# Editing an Antibody Fv Against a Bacillaceae Lipoyl-Binding Domain

The target is a lipoyl-binding domain-containing protein from Bacillaceae.

Target sequence: MMEYEVFPKRWGNGQIITSPVKGSVVCIRVETGGKVLEQELIVMIREERGNVKQILTGTNGIVDKVSVKVGDKVVRGDVLLFIKEVL

Starting antibody Fv, numbered sequentially along each chain: VH: QVQLVQSGAEVKKPGSSVKVSCKASGGILSRLAISWVRQAPGQGLEWMGWILPIIGITNYAQKFQGRVIITADESSNTAYMELNSLKSEDTAVYYCAKVHLEQSELTGPATITAMDIWGQGTMVTVSS VL: DIVLTQTPLSLPVSLGDQASISCRSSQSLLNSYGNNLLHWYLQKPGQSPKLLIYKASNRASGVPDRFSGSGSGTDFTLKISRVEAEDLGVYFCSQSFGKFTFTFGAGTKLELK

Modelled complex:
């Protein structure tokens, strides 16, 4: 038996969405299990200087997991959510 | 800001297994991507695999497929690397490292870039 | 499988010298977004590796300006304008172009003459 030889052969295609800036999460427009459309606004992050960055999805899909909530502080590269593409 | 704190050195016999821990101190594991790299004494760096903890997907270097298992435990904020069927050639320092996932386009996926934060390393010695 | 070839493997210097280290890739590391996915690390004796340069030419936080990276596609260079004692150690190039896989060059040991 080769139990740990059973790797995921295929995870559905998906997008890892990260923060482009250091800041605070001020808006989350999506929930785990929710549908999203390409170019849909999903998260807004306020930088320390007051500018708000809008983060859009690059794909149609289902939000698989969200790792942040409104009020959370994030840094550049923090994973915010994963979107599983709908084929 | 986040620090990766690894478990202590281990001495193992051939044929056994080792499980090294990597705690994401001052951060949240589900916001990270974690890679594992080893270095035999006097040798270069060798990538073993990585995990995206938010959803638990992994990828392993071909050399280690079938022997390595990388996992993440959100409740303890800790990633693990388990290496089975140890041989003397597996004597090395094992590092975990945070992989930076850069959001470089307006709507595109994050780009996998460099390992920007490294753990202190865990010496694993395999001897008869 | 992407192979990175570093030259030289050993680079003896005097403090204050300029140093130059080459990394050549078996295939282009330039992605469709225009990023060269080649990175440089320094490992000082007894320490973990530390990121110096990412995406060929960007200095990581806290890395002095005497470090610079250049190159594109298959040929990359790390330069140190004036070597200091704290710069001694082994320099590794690494690639992240091979989606979810990484490879490292063999390393270049920067050491005193």
């Amino acid at each position: 038996m080769m139990e740990y030889e059973v790797f995921p052969k295929r995870w559905g295609n998906g997008q890892i969405i990260t923060s482009p800036v250091k800041g605070s999460v001020v808006c989350i427009r999506v929930e785990t299990g929710g549908k999203v459309l390409e170019q849909e606004l999903i998260v807004m992050i306020r930088e320390e200087r007051g500018n708000v960055k809008q983060i859009l999805t690059g794909t149609n899909g289902i939000v698989d997991k969200v790792s942040v909530k409104v009020g959370d502080k994030v840094v550049r590269g923090d994973v915010l959510l994963f979107i599983k593409e709908v084929l | 800001q986040v620090q990766l704190v690894q478990s202590g050195a281990e001495v193992k016999k051939p044929g056994s297994s080792v499980k090294v821990s990597c705690k994401a101190s001052g951060g949240i594991l589900s916001r990270l991507a974690i890679s594992w790299v080893r270095q035999a004494p006097g040798q270069g760096l060798e990538w073993m695999g990585w995990i995206l903890p938010i959803i638990g997907i992994t990828n392993y270097a071909q050399k280690f497929q079938g022997r390595v298992i990388i996992t993440a435990d959100e409740s303890s904020n800790t990633a693990y690397m388990e290496l089975n069927s140890l041989k003397s050639e597996d004597t090395a320092v094992y590092y975990c490292a945070k992989v930076h996932l850069e959001q470089s386009e307006l709507t595109g996926p994050a780009t996998i870039t460099a390992m920007d934060i490294w753990g202190q390393g865990t010496m694993v010695t395999v001897s008869s | 499988d992407i192979v990175l070839t570093q030259t030289p493997l050993s680079l003896p210097v005097s403090l204050g010298d300029q140093a130059s280290i080459s990394c050549r890739s078996s295939q282009s590391l330039l992605n469709s977004y225009g990023n060269n996915l080649l990175h440089w690390y320094l490992q000082k004796p007894g320490q973990s590796p530390k990121l110096l340069i990412y995406k060929a030419s960007n200095r990581a936080s806290g890395v002095p300006d005497r470090f610079s990276g250049s190159g594109s596609g298959t040929d990359f260079t790390l330069k140190i304008s004036r070597v200091e004692a704290e710069d001694l150690g082994v320099y590794f190039c690494s690639q992240s172009f091979g989606k979810f896989t990484f490879t490292f060059g063999a390393g270049t040991k920067l050491e005193l003459k």

Every structure here is a computer model, and every verdict on binding is a prediction scored from such models, not a laboratory measurement.

## Heavy L52P

Heavy Leu52, in CDR-H2, lay against target Ile16 and Phe82. This edit replaced it with proline.

With L52P in place, the target was predicted to be engaged worse than by the starting design, which remained the best design so far. Pro52 still touched Ile16 but lost Phe82. Nearby, heavy Ile54 picked up Phe82 and heavy Ile55 picked up Ile16, while the side chain of heavy Thr107 formed a hydrogen bond to the backbone of Leu56. A likely reason is that proline, smaller than leucine, filled this apolar site less well.

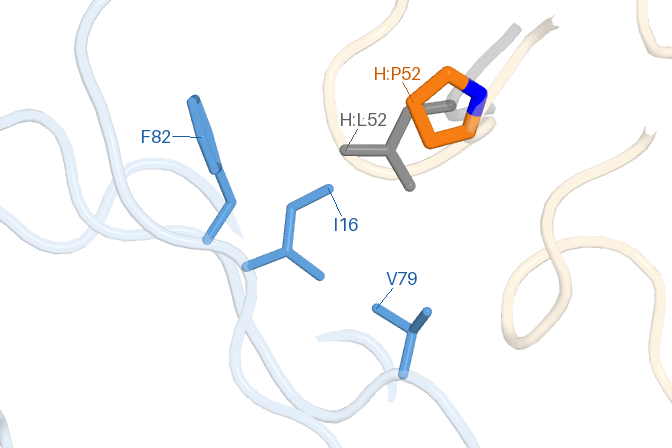
Heavy L52P near target Ile16, Val79 and Phe82, with the old side chain in gray, the new one in orange and the target's residues in blue. The close-ups each come from a single predicted structure, whose polar contacts are dashed; the text counts only contacts that most of the models share.

## Heavy L32Y, L106P and G108D

Three heavy-chain residues changed together. Leu32, in CDR-H1, made slight contact with target Val79; in CDR-H3, Leu106 grazed Leu56 and Gly108 grazed Gln15.

The combination was evaluated for its effect on binding, and the predicted call was strongly unfavorable. None of the three edits was carried forward. The antibody shifted on the target. Pro106 now rested against Leu56, but Tyr32 only brushed Asp78 and Asp108 had no lasting contact. Heavy Leu101 lost both its contact with Ile16 and its backbone hydrogen bond to Thr18. That loss in the middle of CDR-H3 probably mattered, though the three edits cannot be separated.

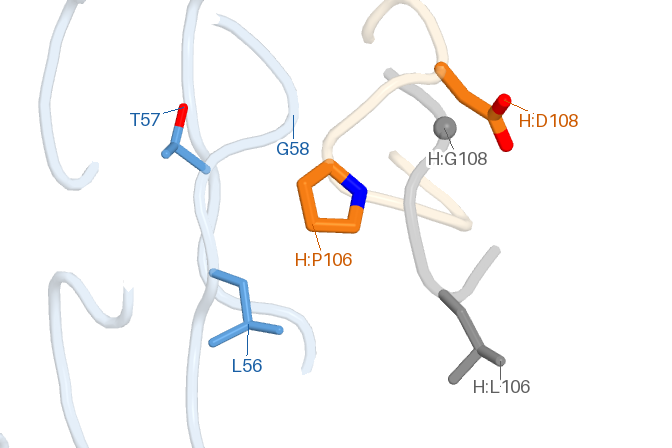
Heavy L106P and G108D near target Leu56, Thr57 and Gly58, with the old binder laid onto the new pose.

## Heavy I57K and T107F, Light N31D

Heavy Ile57, in CDR-H2, sat on target Trp11, and heavy Thr107, in CDR-H3, touched Gln39 and Leu56. Light Asn31, in CDR-L1, had no steady contact with the target.

This variant was seemingly no different as a binder, by prediction, and the starting design stayed in place. Lys57 kept Trp11, Phe107 kept Gln39 and Leu56, and light Asp31 remained without a steady partner. The preserved contacts fit the neutral result, although opposing small effects could also be hidden in it.

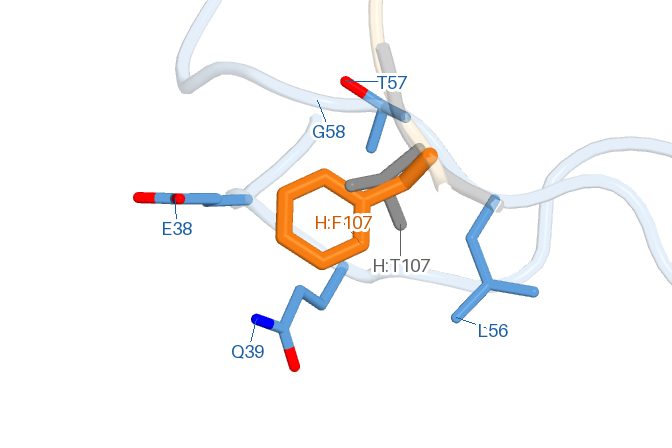
Heavy T107F near target Glu38, Gln39, Leu56, Thr57 and Gly58.

## Heavy I55F

Heavy Ile55, in CDR-H2, touched target Trp11, Asp64 and Phe82. Here it became phenylalanine, with no other edit.

Due to I55F, the interaction was predicted to be undermined, and isoleucine was kept. Phe55 held on to Phe82 and gained Lys65, but lost Trp11 and Asp64. Heavy Arg31 gained a salt bridge with Asp78, while heavy Ile54 lost Val79 and Leu81. The larger aromatic ring probably did not fit the space that isoleucine had occupied, disturbing its neighbor as well.

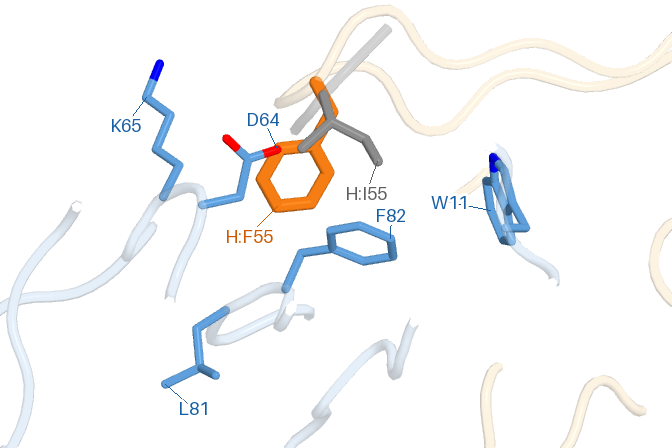
Heavy I55F near target Trp11, Asp64, Lys65, Leu81 and Phe82.

## Heavy I54K and I57L, Light Y54F

Heavy Ile54, in CDR-H2, met target Lys65, Ser67, Val79 and Leu81, while heavy Ile57 sat on Trp11. Light Tyr54, a framework residue, had no steady target contact.

Predicted affinity for the target after these edits: reduced. The starting design remained the best design so far. Lys54 kept Lys65 and Ser67 but lost the apolar pair, Val79 and Leu81. Leu57 still covered Trp11, and light Phe54 touched nothing steadily. A positive charge beside target Lys65 is a plausible handicap, but the edits were not tested separately.

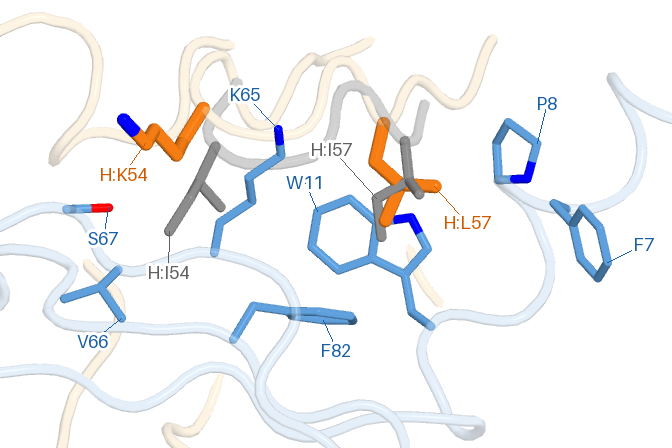
Heavy I54K and I57L near target residues including Trp11, Lys65, Ser67 and Phe82.

## Heavy I55F, I57L and L101E

Two CDR-H2 residues changed again: Ile55, on target Trp11, Asp64 and Phe82, and Ile57, on Trp11. In CDR-H3, Leu101, which touched Ile16 and Thr18 and made a backbone hydrogen bond to Thr18, became glutamate.

The variant was predicted to be a far weaker binder than the best design so far, so nothing was carried forward. The model could not place it reliably on the target, so no new contacts can be described. I55F had already been predicted to weaken binding alone. L101E may have added to the harm by putting a negative charge where an apolar side chain had met Ile16, but the shares remain unknown.

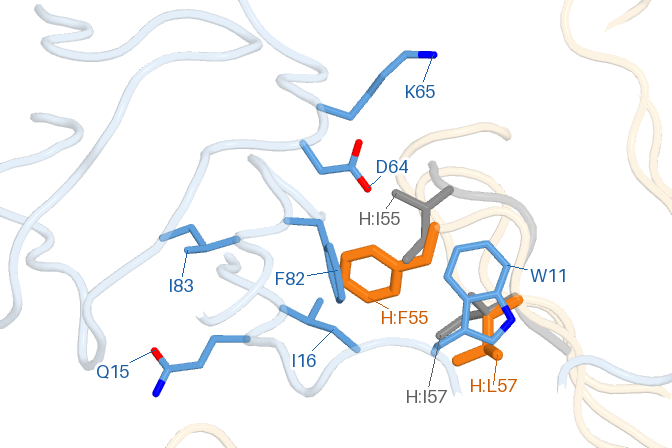
Heavy I55F and I57L near target residues including Trp11, Ile16, Asp64 and Phe82, with the variant laid onto the earlier design's pose.

## Heavy L106R and G108T, Light Y54L

Heavy Leu106 and Gly108, in CDR-H3, made only slight contact with target Leu56 and Gln15, respectively. Light Tyr54, in the framework, made no steady contact.

With these edits in place, the target was predicted to be engaged worse than by the best design so far, which was retained. The pose moved, and none of the three new side chains found a steady partner. Heavy Ala110 also lost its backbone-to-backbone hydrogen bond with Ile16. This loss may explain part of the decline, but it cannot be assigned to one edit.

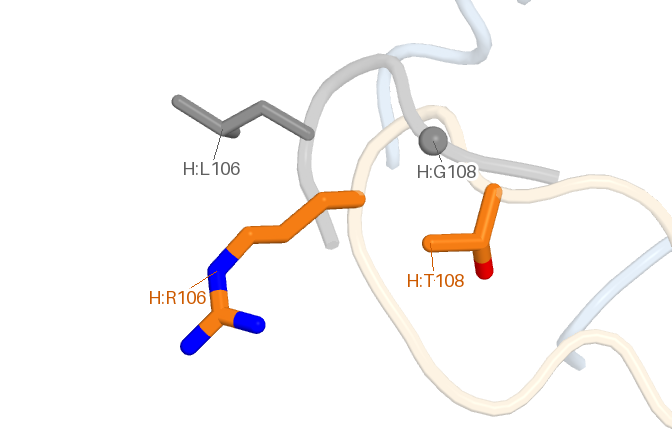
Heavy L106R and G108T, with no target residue close enough to be drawn.

## Heavy S30T, I57K and H100F, Light F97L

Heavy Ser30, in CDR-H1, grazed target Ser67 and Val79; Ile57 sat on Trp11; and His100, in CDR-H3, lay against Arg76. Light Phe97, in CDR-L3, had no steady contact.

The four edits were evaluated together, and the predicted call was favorable. All four were carried forward in a new best design so far. Thr30 and Lys57 kept their predecessors' contacts. Phe100 stayed on Arg76 and added Gly77, while light Leu97 newly touched Tyr4. These added contacts may have helped, but the gain belongs to the group. I57K had also appeared in a combination predicted to be neutral.

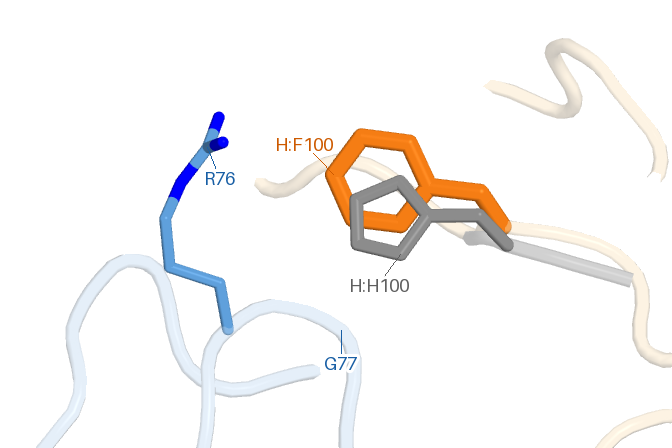
Heavy H100F near target Arg76 and Gly77.

## Heavy I54L

Heavy Ile54 touched target Lys65, Ser67, Val79 and Leu81. It was now exchanged for leucine, alone.

The I54L variant was seemingly a stronger binder, by prediction, and became the best design so far. Leu54 kept Lys65, Ser67 and Leu81 but gave up Val79, which heavy Leu52 then touched. Both side chains are apolar and similar in size, so a slightly better fit is the likely cause; the contacts alone do not fully explain the gain.

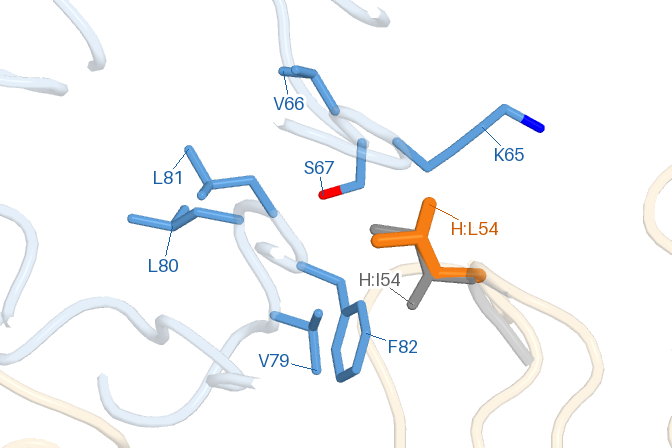
Heavy I54L near target residues including Lys65, Ser67, Val79 and Leu81.

## Heavy T30F, R31N and T58M, Light F100Y

Heavy Thr30 grazed target Ser67 and Val79. Beside it, Arg31 touched Val68 and Asp78, formed a salt bridge with Asp72, and made hydrogen bonds to the backbone of Lys73 and, backbone to backbone, with Val79. Heavy Thr58, in CDR-H2, brushed Trp11, and light Phe100, in CDR-L3, covered Pro8.

Due to these edits, the interaction was predicted to be badly undermined, and the I54L design stood. Asn31 kept Asp78 and the backbone bond with Val79 and gained a hydrogen bond to Ser67, but lost its links to Val68, Asp72 and Lys73. Phe30 only grazed Ser67. The backbone of Met58 bonded to Arg10, and light Tyr100 gained Lys9 and Arg10. The likeliest cost was the loss of arginine's charge and reach beside Asp72, though other edits may have contributed.

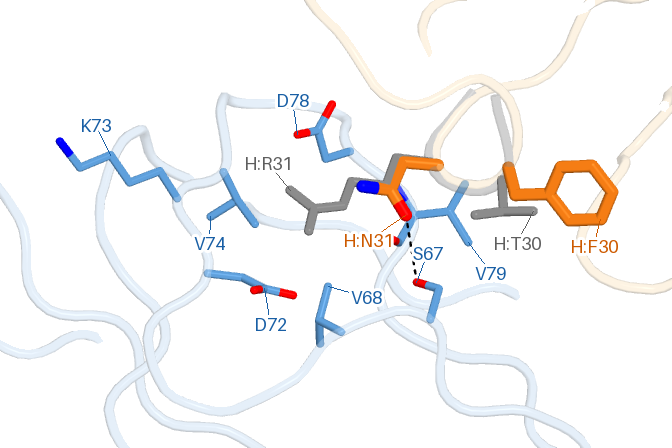
Heavy R31N and T30F near target residues including Ser67, Val68, Asp72, Lys73 and Val79.

## Heavy T30S, L54I, Q103I and L106R

T30S and L54I restored the starting residues at two positions: Thr30 had grazed target Ser67 and Val79, and Leu54 had touched Lys65, Ser67 and Leu81. In CDR-H3, Gln103 contacted Thr18 and Pro20, with its side chain hydrogen bonded to the backbone of Thr18, while Leu106 shared a backbone-to-backbone hydrogen bond with Leu56.

Predicted affinity for the target after these edits: greatly reduced. None was adopted. Ile54 regained Val79, and Ser30 behaved like Thr30. Ile103, however, kept only Pro20, and Arg106 lost its steady contact. Isoleucine cannot replace glutamine's side-chain hydrogen bond, a probable part of the loss, but the edits remain entangled.

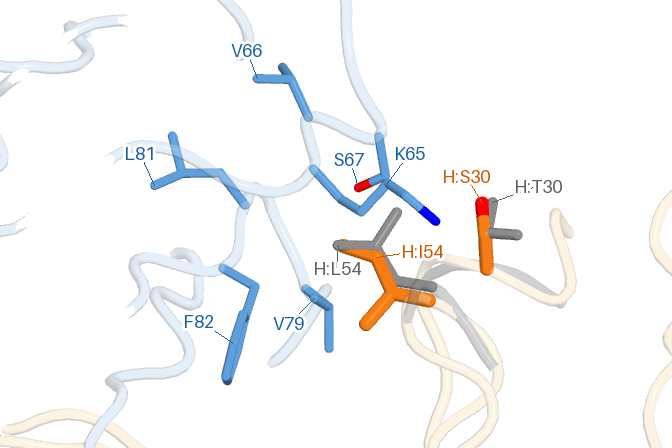
Heavy L54I and T30S near target residues including Lys65, Ser67, Val79 and Leu81.

## Heavy P109V

Heavy Pro109, in CDR-H3, rested on target Gln15. This variant changed it to valine and nothing else.

It was predicted to be a weaker binder than the best design so far, so proline stayed. Val109 still touched Gln15. Around it, heavy Thr107 gained Thr57 and Gly58, but Leu52 lost Val79 and Gln103 no longer lay against Thr18. The direct contact does not explain the decline; the losses elsewhere may.

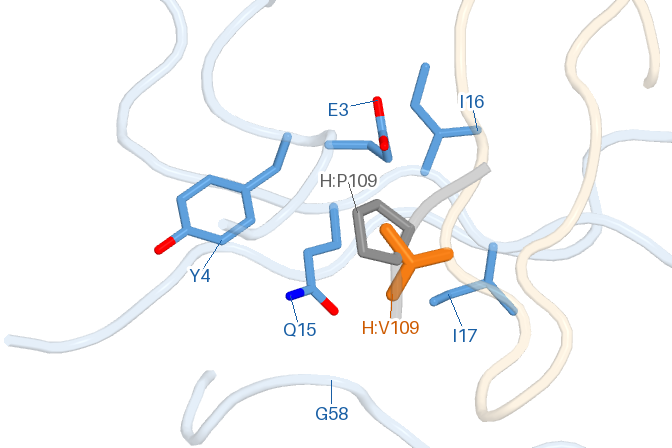
Heavy P109V near target residues including Tyr4, Gln15, Ile16 and Gly58.

## Heavy R31Y, Q103A and P109V

P109V returned with two other edits. Arg31 still had its salt bridge with target Asp72, its bonds to Lys73 and Val79, and its contacts with Val68 and Asp78. Gln103 held Thr18 and Pro20, and Pro109 touched Gln15.

With all three edits in place, the target was predicted to be engaged better than by the best design so far, and the trio was carried forward. Tyr31 lost the salt bridge and the bond to Lys73, but kept a hydrogen bond to Asp72 and the backbone bond with Val79, and added Ser67. Ala103 kept Thr18 and Pro20 without the side-chain hydrogen bond, and Val109 kept Gln15. Heavy Glu105 gained a salt bridge and a backbone hydrogen bond to Lys53. Since P109V alone had been predicted to hurt, R31Y and Q103A, singly or jointly, probably more than offset it. Tyrosine's mix of aromatic surface and polarity suits this site.

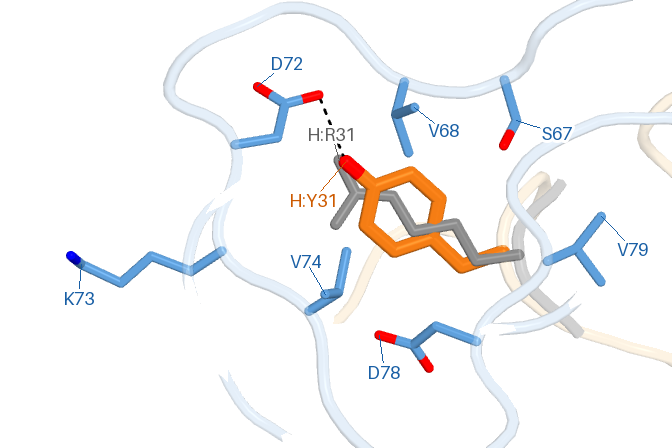
Heavy R31Y near target residues including Ser67, Val68, Asp72, Asp78 and Val79.

## Heavy L32V, I55M and S104R, Light Y33F

Heavy Leu32 grazed target Asp78 and Val79, Ile55 lay on Phe82, and Ser104, in CDR-H3, brushed Pro20. Light Tyr33, in CDR-L1, sat against Tyr4.

The group was evaluated for its effect on binding, and the predicted call was unfavorable, leaving the previous design in place. Met55 gained Asp64 and Lys65, light Phe33 added Glu3, and light Asn31 bonded to Glu5. Val32 and Arg104 made only slight contacts. Against these gains, heavy Glu105 lost both links to Lys53. Losing that charge pairing is a plausible cause, but no single edit can be blamed.

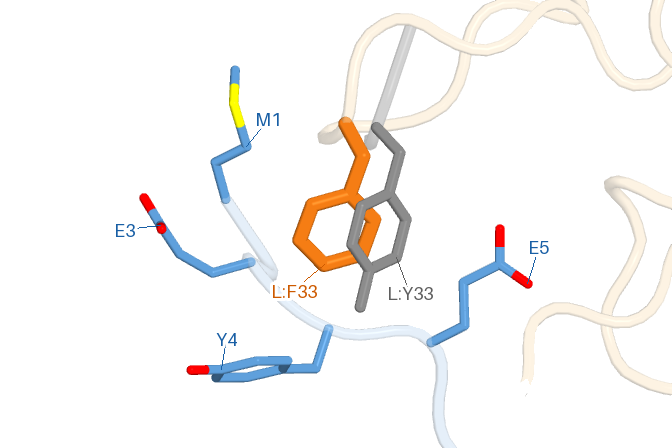
Light Y33F near target Met1, Glu3, Tyr4 and Glu5.

## Light K99R

Light Lys99, in CDR-L3, had no steady contact with the target. It became arginine, on its own.

The K99R variant was predicted to be no different from the best design so far in binding, and lysine was kept. Arg99 also lacked a steady partner. Since both side chains are positively charged and neither engaged the target, a neutral result is unsurprising.

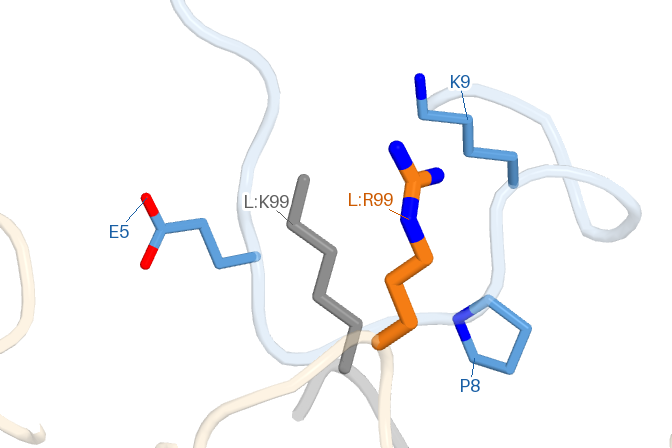
Light K99R near target Glu5, Pro8 and Lys9.

## The Overall Best Design

The overall best was the R31Y, Q103A and P109V variant, which also carried heavy S30T, I54L, I57K and H100F and light F97L. It was predicted to bind far better than the starting design.

Final sequence: VH: QVQLVQSGAEVKKPGSSVKVSCKASGGILTYLAISWVRQAPGQGLEWMGWILPLIGKTNYAQKFQGRVIITADESSNTAYMELNSLKSEDTAVYYCAKVFLEASELTGVATITAMDIWGQGTMVTVSS VL: DIVLTQTPLSLPVSLGDQASISCRSSQSLLNSYGNNLLHWYLQKPGQSPKLLIYKASNRASGVPDRFSGSGSGTDFTLKISRVEAEDLGVYFCSQSLGKFTFTFGAGTKLELK

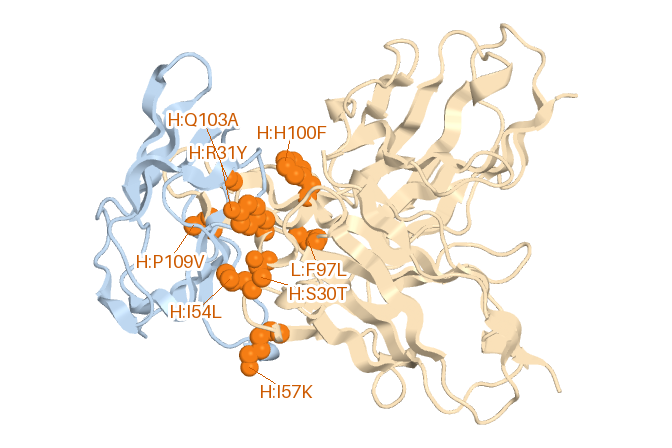
The whole final complex, with the target in pale blue, the binder in pale orange and the side chains that differ from the start as orange spheres.

## What This Target Wants From a Binder

The predictions favor an apolar CDR-H2 surface. Heavy Leu52 meets target Phe7, Trp11, Ile16 and Phe82, and proline there was unfavorable. Position 54 favors leucine over isoleucine, while lysine appeared only in a weaker combination. Position 55 favors isoleucine: phenylalanine alone was unfavorable, and methionine came with a decline whose cause is unresolved. Position 57 tolerates lysine against Trp11.

In CDR-H1, position 31 needs a side chain that can engage Asp72. Arginine and tyrosine both did so, and tyrosine belonged to the better combination; asparagine lost that link in a much weaker one.

In CDR-H3, the predictions favor phenylalanine at 100 beside Arg76 and Gly77, apolar Leu101 against Ile16 and Thr18, and Glu105 paired with Lys53. Alanine is acceptable at 103 in the final setting, whereas isoleucine accompanied a large loss. Leu106 and Gly108 are best left alone, since every combination that changed either was predicted to be weaker, though none isolated them. Valine at 109 was unfavorable alone and acceptable only alongside R31Y and Q103A.

The light chain plays a smaller part, with aromatic Tyr33 on Tyr4 and Phe100 on Phe7 and Pro8. Above all, the predictions advise against placing charge in the apolar patches, forcing bulk into position 55, or giving up the polar links to Asp72 and Lys53.